Target, ferredoxin: MALVIQNQCIDIKDGICTTSCPVDCIYEGERMYYIHPTECIECGMCESICPVDAIRYDDELDAENAVFAQINREVFEDENGEIVEPGGWRKDDPPVPDHPKLADYARREPADQES

Starting antibody Fv: VH: QVQLPESGPRLVKPSETLSLTCSVSGESISNRYYLWTWIRQHPGKGLEWIGNINLTGKTKYSPSLKTRLTISIDTSKNQFYLRLNSATAADTAVYYCARHDVEDDDRLGNVVLMDVWGQGTTVTVSS VL: DIVMTQSPLSLPVTPGEPASISCRSSQSLLVIRGRNFLDWYLQKPGQSPQLLIYLASNRFSGVPDRFSGSGSGTYFTLKISRVEAEDVGVYYCMQNLMVPPTFGQGTKVEIK

The two are predicted to dock like this:
Amino acid sequence: MALVIQNQCIDIKDGICTTSCPVDCIYEGERMYYIHPTECIECGMCESICPVDAIRYDDELDAENAVFAQINREVFEDENGEIVEPGGWRKDDPPVPDHPKLADYARREPADQES
Amino acid sequence: QVQLPESGPRLVKPSETLSLTCSVSGESISNRYYLWTWIRQHPGKGLEWIGNINLTGKTKYSPSLKTRLTISIDTSKNQFYLRLNSATAADTAVYYCARHDVEDDDRLGNVVLMDVWGQGTTVTVSS
Amino acid sequence: DIVMTQSPLSLPVTPGEPASISCRSSQSLLVIRGRNFLDWYLQKPGQSPQLLIYLASNRFSGVPDRFSGSGSGTYFTLKISRVEAEDVGVYYCMQNLMVPPTFGQGTKVEIK
């Protein structure tokens, strides 16, 4: 069981979750952050601190958000579908490429973002 | 100077609800770097984490108390609250509020500290 | 939940002498980059707990350098090089890695 970042993060990217993660398993993409499914130790701090409530345990996702378990996992898969563990992400590291399914989500306008 | 005074009834009857308020002074409760935390200390025992709440009202609860526990926040009053239903003698304790601060230290990386504590308030559950 | 076990539970000391408290966790608190998510607190008589040491070995702001922390993984030590009268109270270790954070039973340090 791992934590999963959902659509509330898309184009918001608050980022406090990365600061709270003791194992640095939260990686920056262009439009959202992603939690690595096997590096995550399920400590729960990122869920507690996220100001837009974007993070849930993978078994607590509703049907409409279940795709985010796939999204968070697949950015870390190689061409053979095997999970690659980069060993943690820090602010100076390059971002990971966004998952292709993010194209299904309209870009948030500033007026649509929660403040 | 940041202070976290706790307040509420000091005597609670069994089966009733234990209710406490933490009033945050010296800073805004509405801060994305903080988790506002309740901790208790039983007579003759150590410290027990109860739960926390962030600025948006997202809560995390101790598994042992989860079914009876509600933590809430009112950012307009700069306060957060503890409610513990169906109180028993086992809930007699000193109750503290605390600030859990999430920091990024240049040398140490991610640091999470409970750096500010209230003075504590004793609650007795007795007939 | 991670169980934290302190030893000793009572520690009478003479001012000027060293003191040592140990803390053991039921799981390793060591994560990547050499970090151990163990904190130490002191609760002086009549006061709330105050942070002394974080990440096993780092002194919090304002904590005298006679306090030092060490250890890794599942075993940690707090040392006071020369105990002063103001150091009396109950010392707690706490793991700060997994929710819920959990405390040791406490070690009462008092002047004999």
């Amino acid at each position: 069981m791992a934590l999963v970042i959902q659509n509330q993060c898309i184009d918001i990217k608050d980022g406090i979750c990365t600061t709270s993660c003791p194992v640095d398993c939260i990686y920056e993409g262009e439009r959202m952050y992603y939690i690595h499914p096997t590096e995550c130790i399920e400590c729960g701090m990122c869920e507690s601190i996220c100001p837009v409530d974007a993070i849930r345990y993978d078994d607590e996702l509703d049907a409409e958000n279940a795709v985010f378990a796939q999204i968070n996992r697949e950015v870390f898969e190689d061409e053979n579908g095997e999970i690659v563990e980069p060993g943690g992400w820090r602010k100076d590291d390059p971002p990971v490429p966004d998952h292709p399914k993010l194209a299904d989500y309209a870009r948030r306008e500033p007026a649509d973002q929660e403040s | 100077q940041v202070q976290l005074p706790e307040s509420g009834p000091r005597l609670v009857k069994p089966s009733e609800t234990l209710s406490l308020t933490c009033s945050v002074s010296g800073e805004s409760i509405s801060n994305r770097y903080y988790l506002w935390t309740w901790i208790r200390q039983h007579p003759g025992k150590g410290l027990e984490w109860i739960g926390n709440i962030n600025l948006t009202g997202k809560t995390k609860y101790s598994p042992s108390l989860k079914t009876r526990l509600t933590i809430s926040i009112d950012t307009s009053k700069n306060q957060f609250y503890l409610r513990l239903n169906s109180a028993t003698a086992a809930d007699t304790a000193v109750y503290y509020c605390a600030r859990h601060d999430v920091e990024d230290d240049d040398r140490l990386g991610n640091v999470v500290l409970m750096d500010v504590w209230g003075q504590g308030t004793t609650v007795t559950v007795s007939s | 939940d991670i169980v934290m076990t302190q030893s000793p539970l009572s520690l009478p000391v003479t001012p000027g002498e060293p003191a040592s408290i140990s803390c053991r966790s039921s799981q390793s608190l060591l994560v990547i980059r050499g970090r151990n998510f163990l904190d130490w607190y002191l609760q002086k008589p009549g006061q709330s707990p105050q942070l002394l040491i974080y990440l096993a070995s780092n002194r919090f702001s304002g904590v005298p350098d006679r306090f030092s922390g060490s250890g890794s993984g599942t075993y940690f030590t707090l040392k006071i090089s020369r105990v002063e009268a103001e150091d009396v109270g109950v010392y707690y270790c706490m793991q700060n890695l997994m929710v819920p954070p959990t405390f040791g039973q406490g070690t009462k340090v008092e002047i004999k």

HC and LC denote the antibody's heavy and light chains, each numbered sequentially; residues without a chain label belong to the target. All structures and binding changes here are computed, and none has been checked by measurement.

The site combines helical residues, including Ile16, Thr19, Ser20, Met45 and Ile49, with loops carrying Pro22, Val23 and Ile41. It also presents the acids Asp14, Asp24, Glu47 and Asp53. The HC mainly meets the helices and the LC the loops. Each design edits the running best, which at first is the starting antibody.

## Design 1: CDR-L3

Does the variant with LC M98Y and V99T bind less well than the running best? No, it is predicted to bind about as well.

LC Met98 lies against Ile41 and Cys43, whereas tyrosine keeps only Ile41. LC Thr99 still hydrogen-bonds to the Cys43 backbone, as valine does through its own main chain. With much of the contact preserved, little seems to change, and the starting antibody stays the running best.

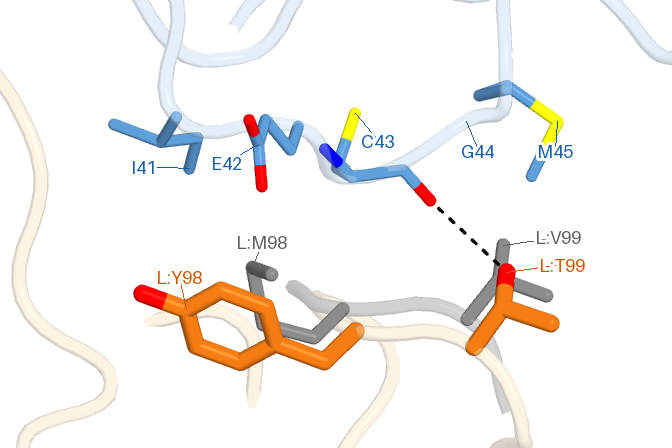
LC M98Y and V99T beside Ile41 and Cys43, with old side chains gray, new ones orange and target residues blue. These views use one predicted model apiece and draw its polar contacts as dashes; the text follows the consensus of the predictions, so the two can differ.

## Design 2: CDR-H1 and CDR-H3

Judge the variant with HC L35I and N110Y: does binding drop? Yes, it is predicted to drop.

HC Ile35 keeps leucine's contacts with Ser48 and Ile49 but misses Met45. HC Asn110 hydrogen-bonds to Asp24 and the backbone of Thr18 and Cys21; tyrosine merely rests on Thr19. HC Val102 also leaves Thr19 and Ser20. A compact amide may fit this polar stretch better than a ring, though either edit could contribute.

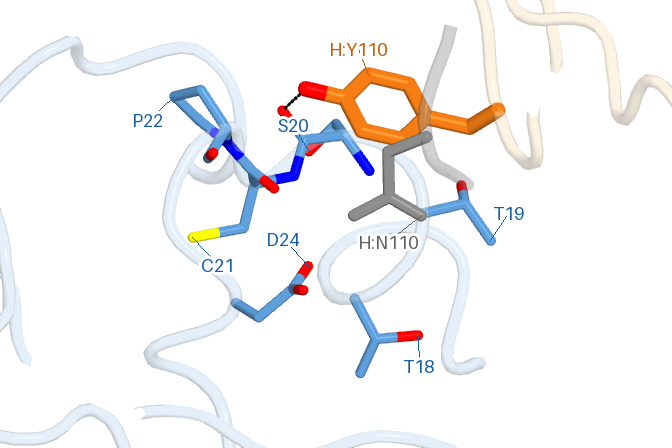
HC N110Y near Thr18, Thr19, Cys21 and Asp24.

## Design 3: CDR-H2

Would you estimate that HC L55V with K58R improves, impairs or maintains binding? The prediction is that it impairs binding greatly.

Shortening HC Leu55 to valine removes its contact with Pro51. HC Arg58 retains lysine's salt bridges to Glu47 and Asp53, and remains near the like-charged Arg56, but its packing shifts from Glu47 to Asp53. HC Val102 loses Ile16. These modest changes do not fully explain so large a loss.

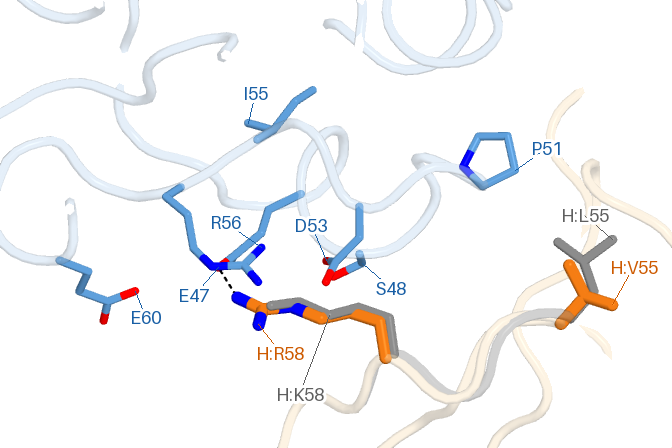
HC K58R and L55V near Glu47, Pro51, Asp53 and Arg56.

## Design 4: CDR-H3 and CDR-L1

Does the variant with HC N110R and LC V31F bind less well? Yes, far less well, according to the prediction.

The variant has no reliable placement on the target, so its contacts are unknown. In the running best, HC Asn110 bonds to the target backbone and LC Val31 touches Val23. Both replacements are much larger, so crowding is plausible, but we cannot say at which position.

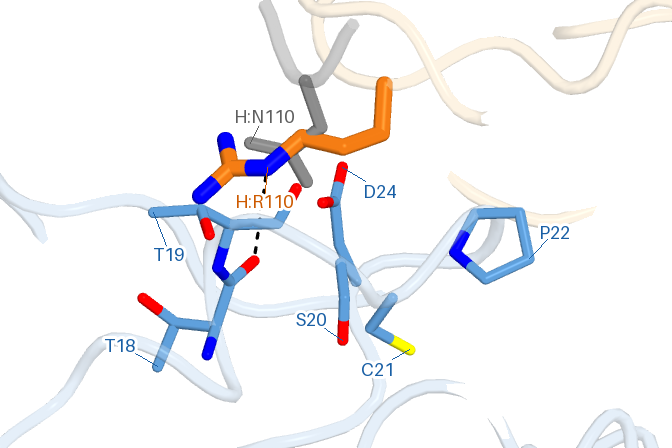
HC N110R beside the stretch from Thr18 to Asp24.

## Design 5: CDR-H3

Judge HC L108Y with V112R: does binding drop? No, predicted binding climbs.

HC Val112 only grazes Met45. Arginine reaches farther, lying against Pro22 and Met45 and hydrogen-bonding to the Ser20 backbone. Its long stem can cover nonpolar surface while its tip donates to a carbonyl. HC position 108 makes no lasting contact as either residue, so arginine is the likelier source of the gain, though it is not tested alone.

Elsewhere, HC Arg32 gains Ile16, HC Val102 gains Met45 and HC Asn110 gains Cys21, while CDR-H2 gives up contacts with Cys50, Pro51 and Tyr57. Both edits carry forward in the new running best.

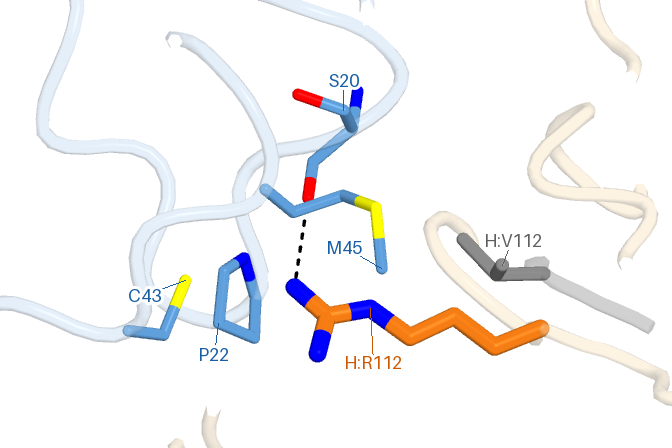
HC V112R near Ser20, Pro22 and Met45.

## Design 6: CDR-L1 and CDR-L3

Do LC R33M and L97V improve, impair or maintain binding? They are expected to impair it severely.

LC Arg33 forms a salt bridge with Asp24, albeit close to the positive Arg90; neutral methionine only brushes Asp24. LC Leu97 covers Pro22 and Ile41, but the shorter valine loses Pro22 and scarcely reaches Ile41 or Cys43. Charge pairing and hydrophobic packing weaken together, so this design cannot separate their costs.

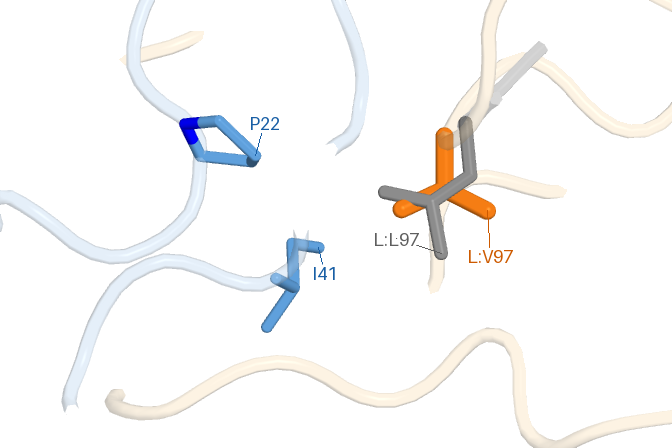
LC L97V beside Pro22 and Ile41.

## Design 7: CDR-L3

Does the variant with LC L97D and M98F bind less well than the running best? Yes, modelled binding is much weaker.

LC Phe98 keeps methionine's current contacts, Glu42 and Cys43, and adds Ile41. LC Asp97, however, abandons Pro22 and Ile41 and only skims Cys43. A carboxylate is a poor partner for these nonpolar side chains, making it the more probable cause.

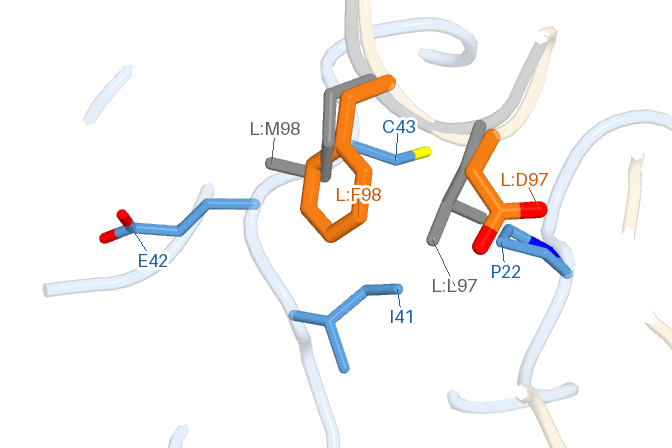
LC M98F and L97D near Pro22, Ile41, Glu42 and Cys43.

## Design 8: CDR-H3 and CDR-L1

Consider HC R112I with LC I32K: does binding drop? Yes, the prediction falls sharply.

No trustworthy arrangement of the complex emerges. Isoleucine cannot make the side-chain hydrogen bond that HC Arg112 offers Ser20. Lysine replaces LC Ile32, which sits against Val23 and Asp24. A positive charge might seem welcome near an aspartate, but here it displaces a hydrophobic residue and joins a loop already holding LC Arg33 and Arg35. Either edit could be responsible.

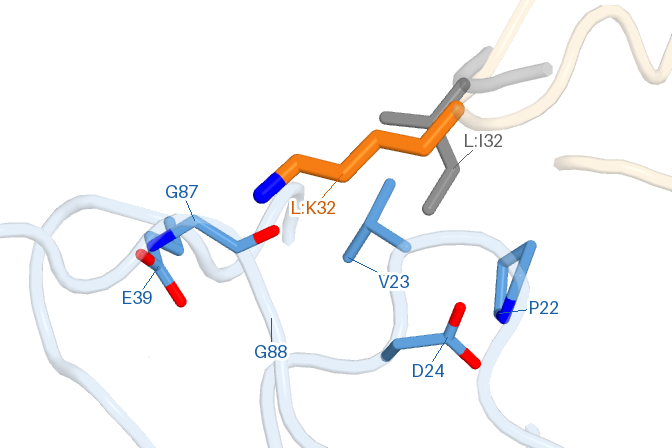
LC I32K near Pro22, Val23 and Asp24.

## Design 9: CDR-H3 and CDR-L1

Would HC D104Y with LC R33S improve, impair or maintain binding? It likely maintains it, by the prediction, and the running best is unchanged.

HC Tyr104 loses aspartate's contact with Thr19. LC Ser33 gives up the Asp24 salt bridge, and LC Ile32 slips off Val23 and Asp24. The contacts alone do not explain this tolerance; perhaps relief from repulsion by Arg90 compensates. If LC Arg33 is dispensable, L97V becomes the stronger suspect in design 6.

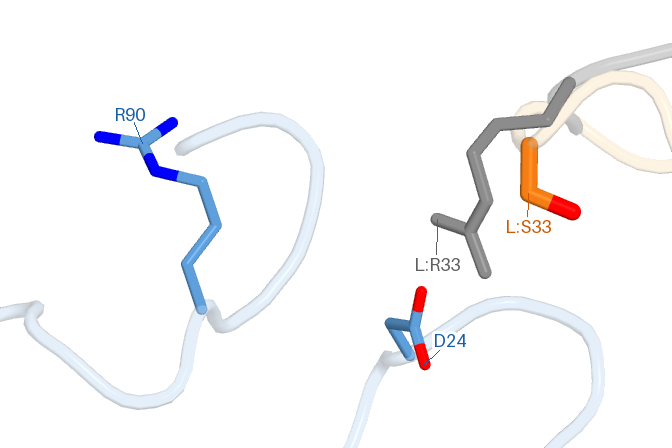
LC R33S near Asp24 and Arg90.

## Design 10: CDR-H1

Does the variant with HC R32F and L35G bind less well? Yes, it is predicted to bind far less well.

Its position on the target is too uncertain to read contacts from. Phenylalanine cannot replace the salt bridge from HC Arg32 to Asp14, and glycine removes the side chain with which HC Leu35 covers Met45, Ser48 and Ile49. The loop probably loses both polar and hydrophobic support.

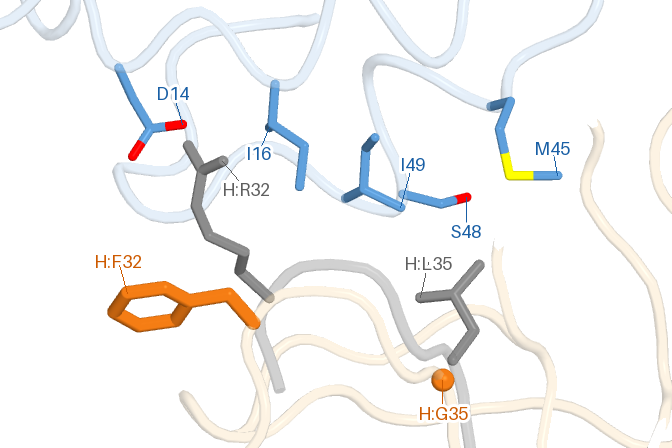
HC R32F and L35G, laid onto the earlier design's pose, near Asp14, Ile16, Met45 and Ile49.

## Design 11: CDR-H1

Judge HC R32K with L35S: does binding drop? Yes, computed binding drops steeply.

HC Lys32 preserves the salt bridge with Asp14, but loses arginine's hydrogen bond to that residue's backbone and its contact with Ile16. HC Ser35 hardly reaches Ile49 and leaves Met45 and Ser48, while CDR-H3 contacts shift. Keeping the charge is not enough here, which suggests that the lost packing matters.

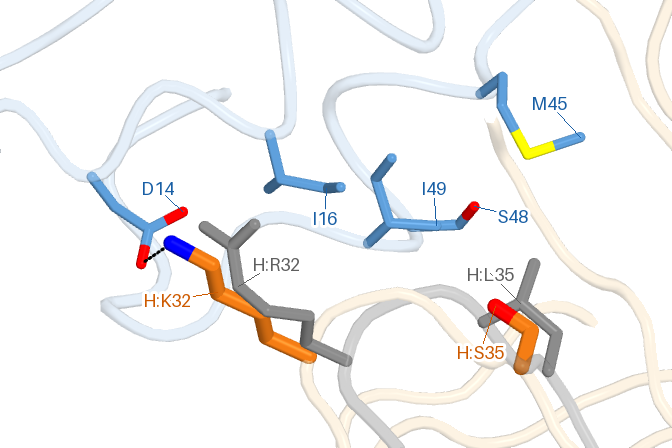
HC R32K and L35S near Asp14, Ile16, Met45 and Ile49.

## Design 12: CDR-H3 and CDR-L1

Do HC R112L and LC I32K improve, impair or maintain binding? The prediction is a large impairment.

As in design 8, the complex cannot be placed with confidence. Leucine also lacks a donor for the Ser20 backbone. Yet the starting antibody has a defined interface with valine at HC 112, so suspicion leans toward LC Lys32 beside Val23, although that edit never appears alone.

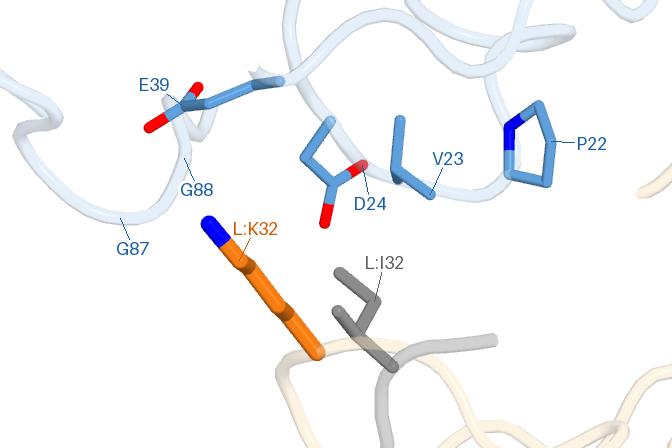
LC I32K beside Pro22, Val23 and Asp24.

## Design 13: CDR-H1 and CDR-L3

Does the variant with HC L35I and LC V99S bind less well? No, it is expected to bind about as well, leaving the running best in place.

HC Ile35 again holds Ser48 and Ile49 without Met45. LC Ser99 loses valine's main-chain bond to Cys43 and its packing on Gly44 and Met45, while HC Lys60 gains a bond to the Gly44 backbone. A hydrophobe of leucine's size appears sufficient at HC 35. That points toward N110Y in design 2, though the background differs.

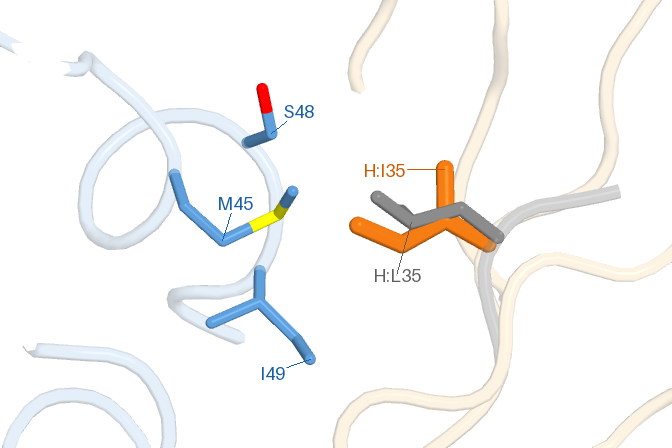
HC L35I beside Met45, Ser48 and Ile49.

## Design 14: CDR-H2 and CDR-H3

Consider HC N54Y with M114L: does binding drop? No, it climbs in the prediction.

In the running best, HC Asn54 makes only glancing contact with Ser48, Ile49 and Cys50. Tyrosine settles against Ser48 and Ile49 and hydrogen-bonds to the Ile49 backbone. A broad ring with a polar tip suits a surface that mixes hydrophobic side chains with accessible backbone.

HC position 114 has no persistent target contact before or after, so tyrosine is the more plausible contributor, though an indirect effect of leucine remains possible. The gain comes even as LC Val99 loses its Cys43 bond and Met45 contact. Both edits join the running best.

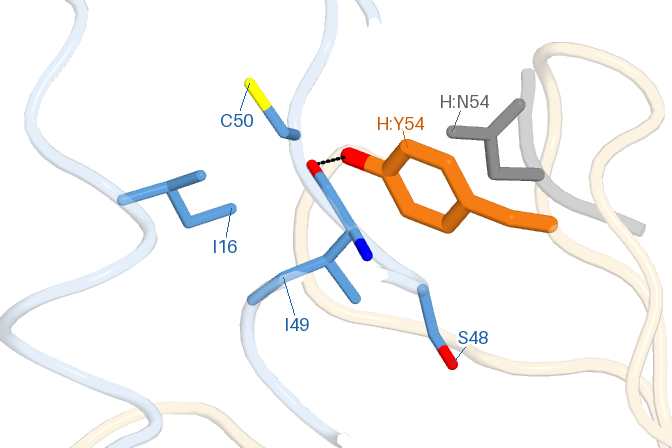
HC N54Y near Ser48, Ile49 and Cys50.

## Design 15: CDR-H1 and CDR-H2

Would you expect HC Y33D with K58S to improve, impair or maintain binding? It is predicted to impair it.

HC Tyr33 rests on Ile16, which aspartate only grazes. HC Ser58 is short and neutral, and forfeits lysine's salt bridges to Glu47 and Asp53. Both edits also make the antibody more negative opposite an acidic site, so each may contribute.

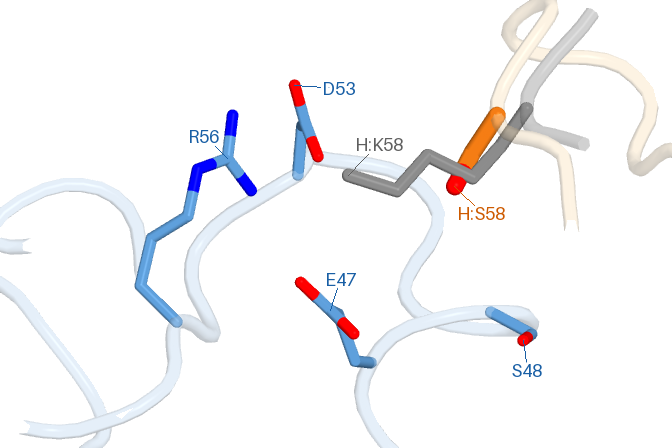
HC K58S near Glu47, Ser48, Asp53 and Arg56.

## Design 16: CDR-H3 and CDR-L3

Does the variant with HC D104F and LC L97F bind less well? Yes, predicted binding is far weaker.

HC Phe104 loses Thr19, but so does the tyrosine tolerated in design 9. LC Phe97 keeps Ile41 and loses Pro22, while HC Asn110 comes away from Cys21 and Pro22. Valine, aspartate and phenylalanine at LC 97 all miss Pro22, suggesting that leucine's shape matters as well as its hydrophobicity.

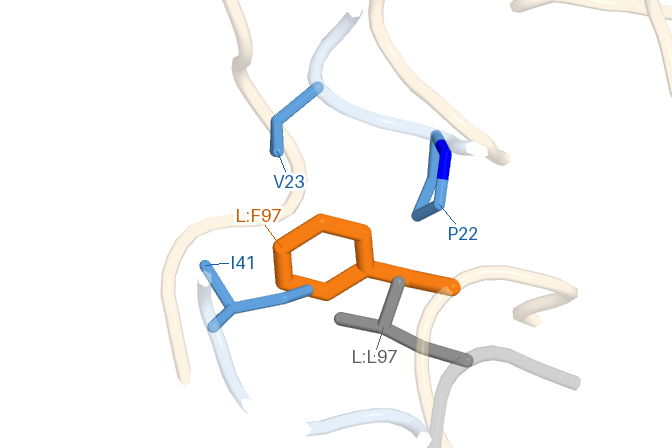
LC L97F near Pro22, Val23 and Ile41.

## Design 17: CDR-H2 and CDR-L1

Judge HC K58Y with LC R35Q: does binding drop? Yes, modelled binding drops.

HC Tyr58 hydrogen-bonds to Glu47 and lies against Glu47 and Ser48, but cannot form lysine's salt bridges. LC Gln35 loses arginine's bond to the Pro22 backbone, and LC Ile32 leaves Asp24. The new contacts apparently fail to compensate for removing positive charge from both chains.

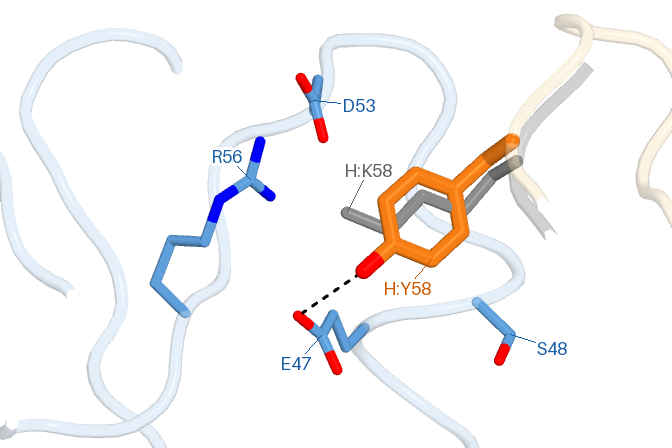
HC K58Y near Glu47, Ser48, Asp53 and Arg56.

## What the target wants

Design 14 is the best overall, carrying HC N54Y, L108Y, V112R and M114L. Its interface is modelled with confidence, and it is predicted to bind better than the starting antibody.

Final antibody: VH: QVQLPESGPRLVKPSETLSLTCSVSGESISNRYYLWTWIRQHPGKGLEWIGNIYLTGKTKYSPSLKTRLTISIDTSKNQFYLRLNSATAADTAVYYCARHDVEDDDRYGNVRLLDVWGQGTTVTVSS VL: DIVMTQSPLSLPVTPGEPASISCRSSQSLLVIRGRNFLDWYLQKPGQSPQLLIYLASNRFSGVPDRFSGSGSGTYFTLKISRVEAEDVGVYYCMQNLMVPPTFGQGTKVEIK

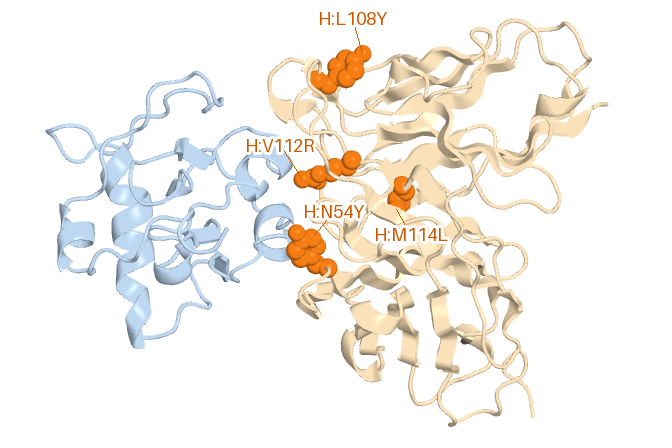
The final complex, with the target pale blue, the antibody pale orange and side chains that differ from the start as orange spheres.

Because the edits come in pairs, preferences at single positions are inferences. The predictions favor long or broad side chains that both pack and reach the target backbone: HC Arg112 at Ser20, Pro22 and Met45, and HC Tyr54 at Ser48 and Ile49. They favor well-fitted hydrophobes too: leucine at LC 97 against Pro22 and Ile41, leucine or isoleucine at HC 35 against Ile49, and isoleucine at LC 32 beside Val23.

They also support keeping HC Arg32 at Asp14, HC Lys58 at Glu47 and Asp53, HC Tyr33 on Ile16, LC Arg35 by Pro22 and a compact asparagine at HC 110. LC 33, 98 and 99 and HC 104 appear more forgiving.

The predictions argue against shrinking HC 35, enlarging HC 110, reshaping LC 97, or putting charge in place of the hydrophobes at LC 32 and 97. Even on this acidic target, positive charge seems useful only where the side chain also fits.